Researcher: The target is a YD repeat-containing protein from Rhodobacterales, paired here with a 92-residue minibinder.

Target sequence: MSNIWTCDGDAAGEQWMGLFNAAGISRVRKVDREFQWLETILMNPVRTERMIVPAPDPENITELLETGADTYDFTIEQPDGSFERYVGYDRLTGDTTVIDDVVLDNTAYAYDVVNEAGEIVRSREGRQFISRDLRIFLFGESWDKSTPENVFSALPVEFLELGEVGFFPNQPLYDCGATMSSYEVSQ

Starting binder: GYRLIIIKLKVELESEDPDEDLVNVDEDDISEDERFVLMFASLLDFGVEFGFKKSDILEIGRQAEEFLKALNNEEALKEYKEVMKEVKELLQ

The predicted pose of the binder on its target:
Amino acid sequence: MSNIWTCDGDAAGEQWMGLFNAAGISRVRKVDREFQWLETILMNPVRTERMIVPAPDPENITELLETGADTYDFTIEQPDGSFERYVGYDRLTGDTTVIDDVVLDNTAYAYDVVNEAGEIVRSREGRQFISRDLRIFLFGESWDKSTPENVFSALPVEFLELGEVGFFPNQPLYDCGATMSSYEVSQ
Amino acid sequence: GYRLIIIKLKVELESEDPDEDLVNVDEDDISEDERFVLMFASLLDFGVEFGFKKSDILEIGRQAEEFLKALNNEEALKEYKEVMKEVKELLQ
């Protein structure tokens, strides 16, 4: 399962995304309005990844939705203090998909991940969805460019809202607060 | 601000995606309603551990209870109320 939430103390358009497995929460990611990976908290053990701000070419959902394409070039600091650089693109395919009465725009993507030595350590391709209303990417399918027959799939199948009628509550009243800055960021 | 949307995923692992931390979440013997209880419990525990405001944690807890009431599963709701009792003790 996955979920999305917002906090009153955050900048406009910032969202939190949680992943859950049979043991509970496995990953929490904070994204901004443009879906930049501001911070990722991996669980068991607690490990933190952080985007280096500013990026040379950050992810830009606004550009993707307005023009049909967005290139990106950004760097993530790994838990061990090393850096990985993501260079790639997102593109609207022009198709839409309806899942559980939610209309999604289909996307295609490709990127390389480059280490500090300038070596490509992995190259990924795939397809995702974007929700214009939620302003998020939803995973679909991906593969390594060298082995496209080996597909990883994590398709959304159902969307459920808490506490309100409709797909997307308009005005959450809760404040997750600035205390987020005091939690552990190391291994 | 808290707006909670639950997204159910179907994960099929013929390979792995090293940039996605997804695991196969089916294949256990627990019901879907029990999976919701586990999810809410772990989210509330995350909130406590990472220093979320008490008022935000309690309101998440209230919305989760309303969701679970709507499922008409008395056993799941009872289990959730025990989780929420423990969470409230941690918030003292």

Where does the binder sit?

Modeller: On a site made mostly of strands. The binder's own strand pairs with target backbone near Ser2 and Ile4, and along Ser153 to Leu162. A loop follows, then a helix covering a hydrophobic patch. All structures here are predicted, and the outcomes rest on computed interface scores, not measurements.

Researcher: What happens with binder Glu14 to Phe?

Modeller: It scores level with the start, which remains our reference, the best design so far. This loop glutamate only grazes target Val151. The ring rests against both Asn150 and Val151, but nearby hydrogen bonds disappear, perhaps offsetting that.

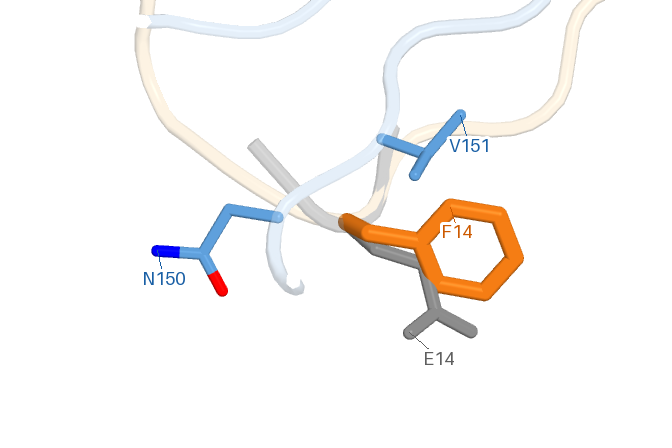
Binder Glu14 (gray) to Phe (orange), beside target Asn150 and Val151 (blue). The close-ups each come from a single predicted structure, whose polar contacts are dashed; some don't hold up in repeat predictions, and the text doesn't count them.

Researcher: And Leu9 to Asp, in the binder's strand?

Modeller: Predicted binding is essentially unchanged. Leucine touches target Ser2 and Pro156, whereas aspartate touches Leu155. A greasy side chain seems dispensable here.

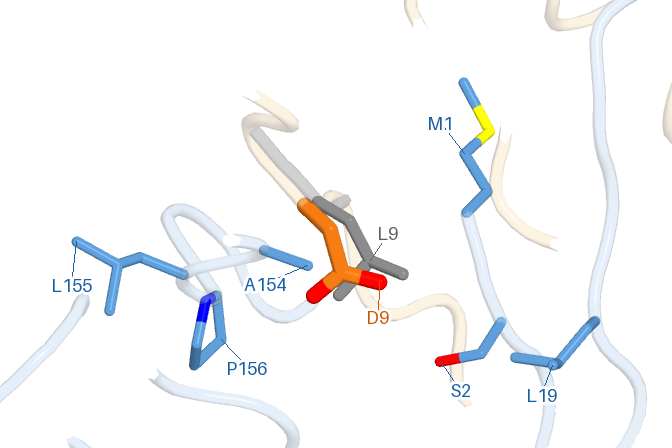
Binder Leu9 to Asp, with target Ser2, Leu155 and Pro156.

Researcher: What about Asp21 to His in the binder's loop?

Modeller: That variant ties with the reference. Histidine keeps aspartate's contact with target Leu42 and drops the one with Arg27, which apparently contributes little in this pose.

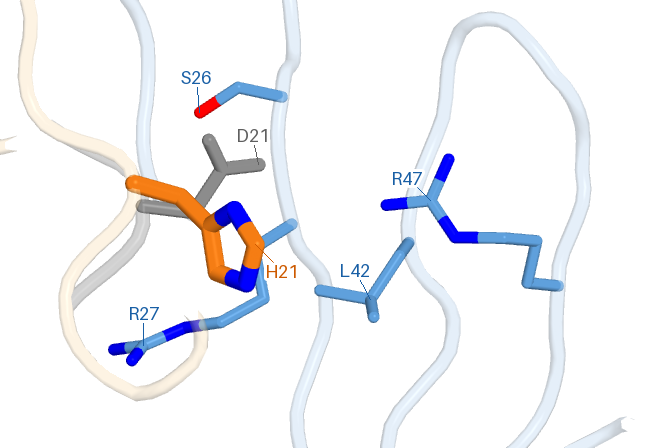
Binder Asp21 to His, near target Arg27 and Leu42.

Researcher: How does Arg35 to Lys fare, in the binder's first helix?

Modeller: It scores about the same. Both side chains are long and positive, and both merely brush target Met1, so little changes chemically.

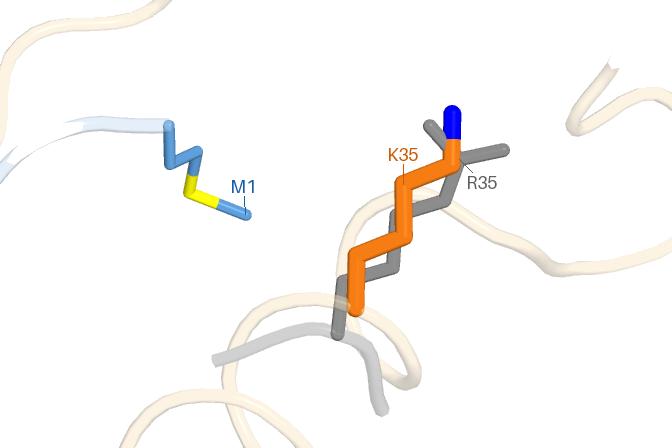
Binder Arg35 to Lys, beside target Met1.

Researcher: What does binder Leu9 to His do?

Modeller: It scores far above the reference and takes its place. Where leucine lay against target Ser2 and Pro156, histidine meets Met1 and Ala154, hydrogen-bonding to Ser2 and the Ala154 backbone. Since aspartate brought no gain, polarity alone seems insufficient; a ring that both fills space and hydrogen-bonds may be what suits. Further along, binder Asp19 gains salt bridges to target Arg27 and Arg29.

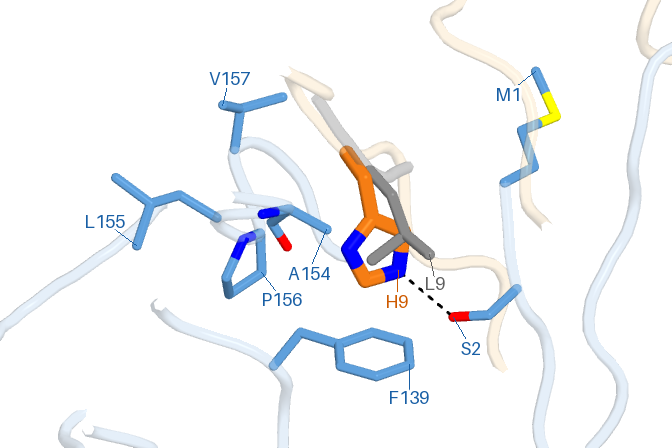
Binder Leu9 to His, among target Met1, Ser2, Ala154 and Pro156.

Researcher: With His9 in place, what about binder Asp19 to Gln?

Modeller: The mutation is predicted to weaken binding. This loop position still reaches target Arg27 and Arg29, but hydrogen bonds replace the salt bridges. A neutral amide probably cannot match a carboxylate's attraction to those positive charges.

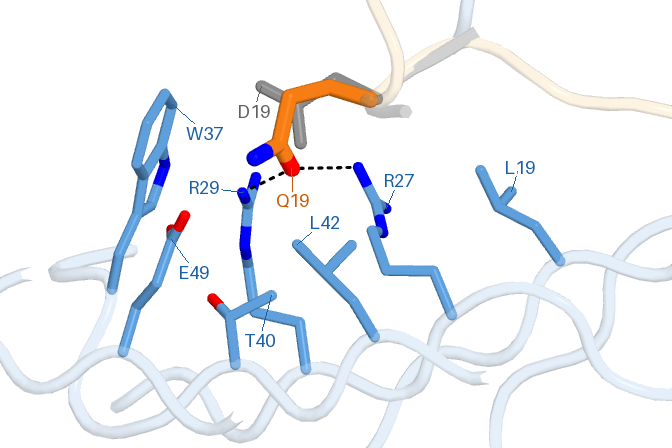
Binder Asp19 to Gln, with target Arg27 and Arg29.

Researcher: And its neighbour, Glu20 to Val?

Modeller: That scores below the reference. Glutamate forms a salt bridge with target Arg124 and a hydrogen bond with Ser142. Valine can make neither, though it retains Phe152 and adds Phe139. Binder Asp19 loses its bridges too, suggesting that the loop's polar contacts support one another.

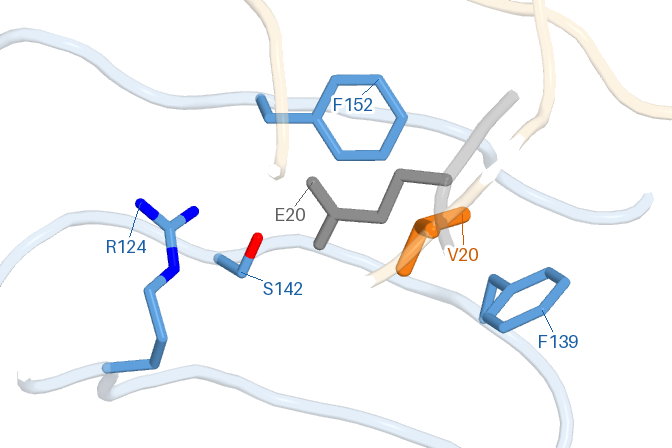
Binder Glu20 to Val, with target Arg124, Phe139, Ser142 and Phe152.

Researcher: What comes of Phe52 to Leu, between the binder's helices?

Modeller: There is no appreciable change, so phenylalanine stays. Its ring lies against target Trp5, Cys7 and Trp16. Leucine holds only Trp16, but binder Phe50 now reaches that tryptophan too, possibly compensating.

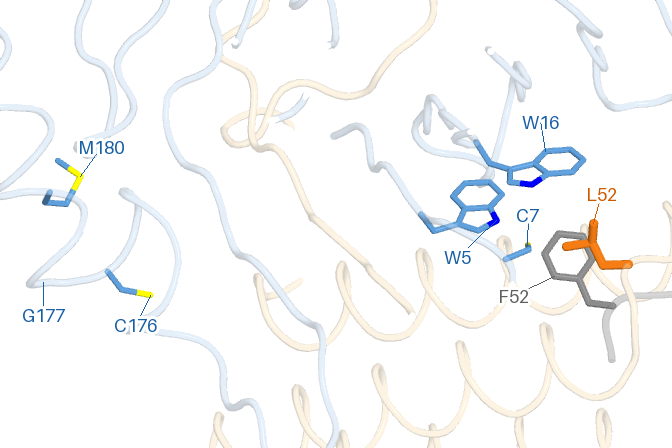
Binder Phe52 to Leu, near target Trp5, Cys7 and Trp16.

Researcher: How about Tyr2 to Val, near the binder's amino terminus?

Modeller: It is predicted to strengthen binding greatly, and this variant becomes the reference. Tyrosine skims target Thr6, and valine only skims Thr6, Cys7 and Asp8, so its own contacts hardly explain the gain. The smaller side chain may let the terminus settle, as binder Gly1 gains a backbone hydrogen bond to target Asp8.

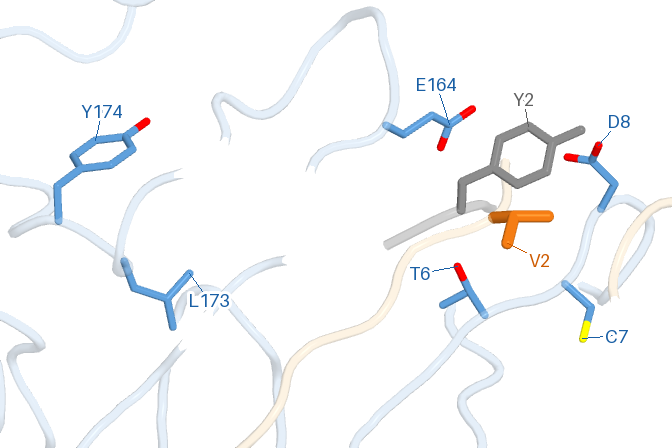
Binder Tyr2 to Val, beside target Thr6, Cys7 and Asp8.

Researcher: On the binder carrying Val2 and His9, what does Phe52 to Val give?

Modeller: A score below the reference. The contacts with target Trp5, Cys7 and Trp16 vanish, and valine finds no lasting partner. Given that leucine was tolerated earlier, hydrophobic reach probably matters more than aromaticity.

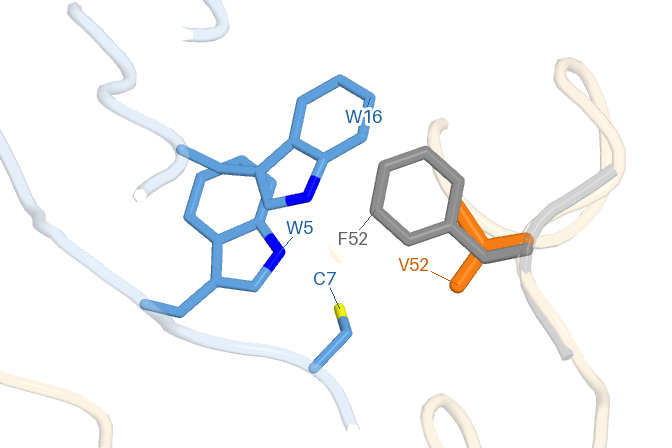
Binder Phe52 to Val, with target Trp5, Cys7 and Trp16.

Researcher: And Pro18 to Phe in the binder's loop?

Modeller: Weaker binding is predicted. Proline sits against target Leu42, whereas phenylalanine goes to Phe152, and binder Asp19 loses its salt bridges. Proline's rigidity may help aim that neighbouring charge.

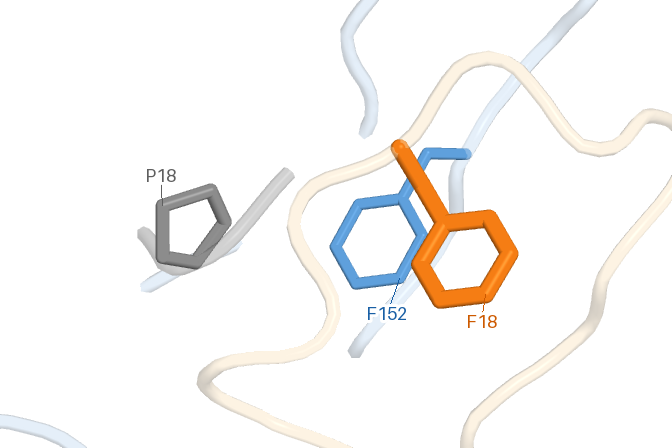
Binder Pro18 to Phe near target Phe152, with the old binder overlaid on the new pose.

Researcher: What about Phe36 to Ser, in the binder's first helix?

Modeller: It scores on a par with the reference and is not carried forward. The ring touches target Met1 and Leu160, while serine makes no persistent contact. Evidently a hydrophobic contact can appear in a structure without being essential.

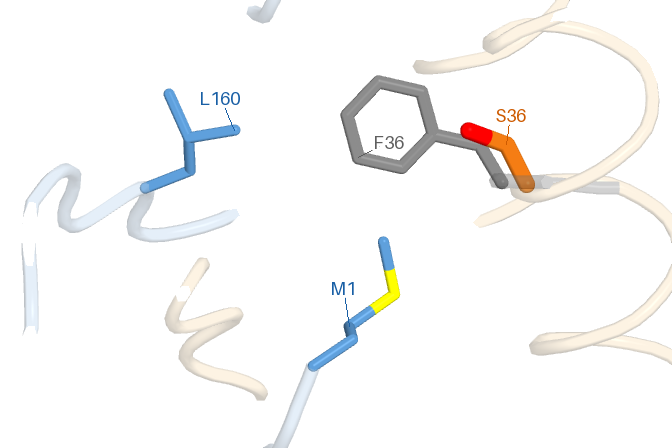
Binder Phe36 to Ser, near target Met1 and Leu160.

Researcher: How does binder Gly1 to His do?

Modeller: This variant scores below the reference. The terminal backbone hydrogen bonds to target Thr6 and Asp8 survive, so the local contacts offer no explanation. Elsewhere, binder Ile7 leaves target Pro156 and binder Asp19 loses its bridge to target Arg27, hinting at a wider shift.

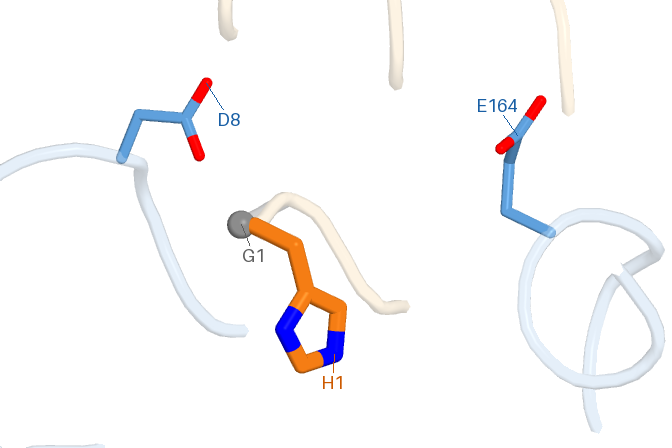
Binder Gly1 to His, with target Asp8 and Glu164.

Researcher: And Ile5 to Phe, within the binder's strand?

Modeller: It scores far below the reference. Phenylalanine keeps the backbone pairing with target Ile4 and the contacts with Leu134 and Glu161, even adding Phe168. However, binder Ile7 and His9 lose hold of target Pro156 and Met1, respectively. The bulkier ring may displace the rest of the strand.

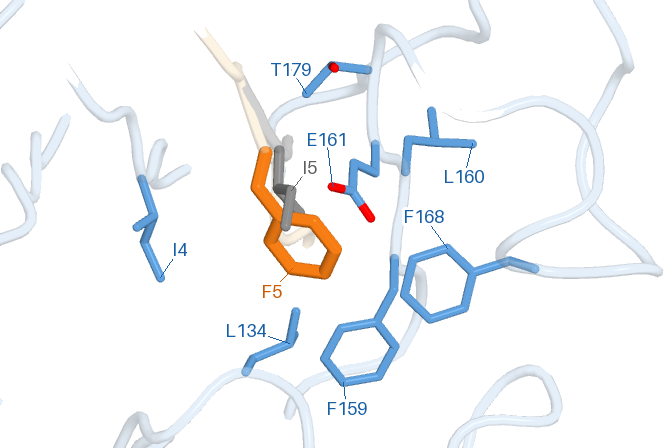
Binder Ile5 to Phe, among target Ile4, Leu134, Glu161 and Phe168.

Researcher: What does Arg3 to Phe do on that strand?

Modeller: It is predicted to weaken binding. Backbone pairing with target Thr6 persists, but arginine's hydrogen bond to Gln15 and contact with Phe168 give way to ring contacts with Thr6, Val165 and Phe167. These apparently fail to repay the losses, which include binder Asp19's bridge to target Arg27.

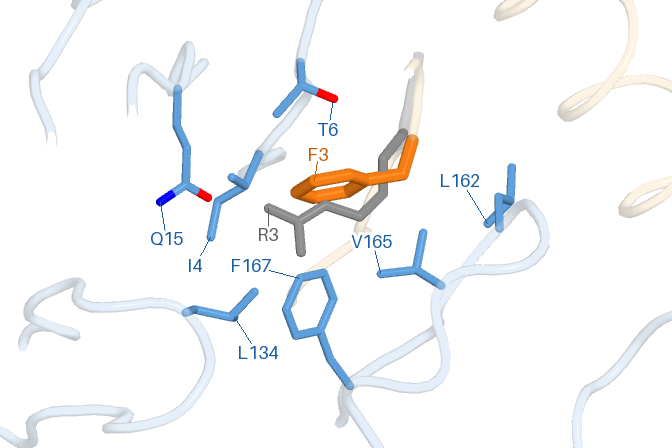
Binder Arg3 to Phe, with target Thr6, Gln15, Val165 and Phe167.

Researcher: And Val11 to Trp, further along it?

Modeller: The variant scores below the reference. Either side chain touches target Phe152 and Ala154, but with tryptophan, binder His9 loses its packing against target Ala154, and binder Asp19 its salt bridges. Crowding is a plausible cause.

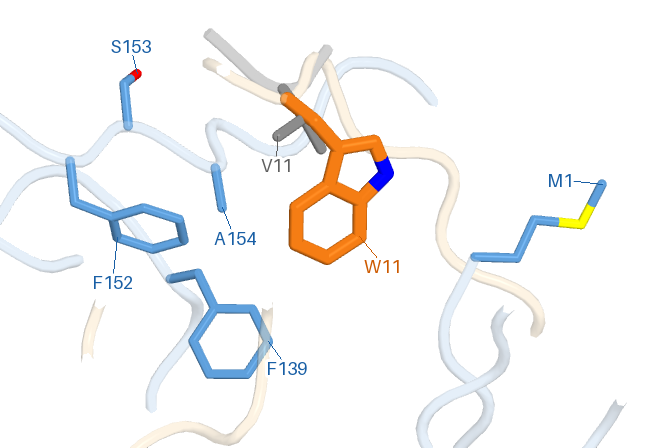
Binder Val11 to Trp, beside target Phe152 and Ala154.

Researcher: What about Gly47 to Met, in the binder's first helix?

Modeller: It scores above the reference and is kept. Glycine has no stable contact, whereas methionine lightly reaches target Trp5 and Cys7, and binder Val2 settles against target Asp8. Such light contact leaves the cause uncertain; methionine's greater preference for helices may also help.

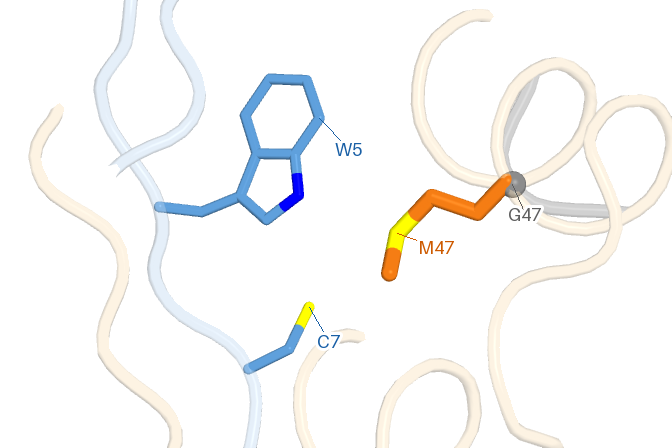
Binder Gly47 to Met, near target Trp5 and Cys7.

Researcher: Which design is best overall?

Modeller: The one combining Tyr2 to Val, Leu9 to His and Gly47 to Met. It scores far above the start, with a confidently predicted interface.

Final binder: GVRLIIIKHKVELESEDPDEDLVNVDEDDISEDERFVLMFASLLDFMVEFGFKKSDILEIGRQAEEFLKALNNEEALKEYKEVMKEVKELLQ

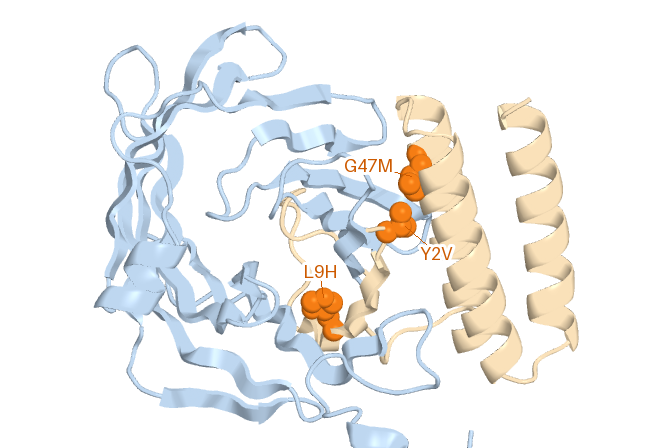
The final complex, with the target pale blue, the binder pale orange and side chains that differ from the start as orange spheres.

Researcher: So what does this target want from a binder?

Modeller: The predictions favor a backbone-paired strand with Arg3 hydrogen-bonding to target Gln15, compact branched side chains at binder positions 5 and 11, and His9 bonding to target Ser2 and Ala154. Just before the strand, they prefer small residues, Gly1 and Val2.

In the binder's loop, they favor Pro18 followed by acidic Asp19 and Glu20, facing target Arg27, Arg29 and Arg124. Near target Trp5, Cys7 and Trp16, they favor methionine at binder position 47 and a hydrophobe with the reach of leucine or phenylalanine at 52.

They disfavor neutralizing those loop acids, shortening position 52 to valine, or placing bulky aromatics at binder positions 3, 5, 11 and 18, where each larger ring comes with contacts lost elsewhere.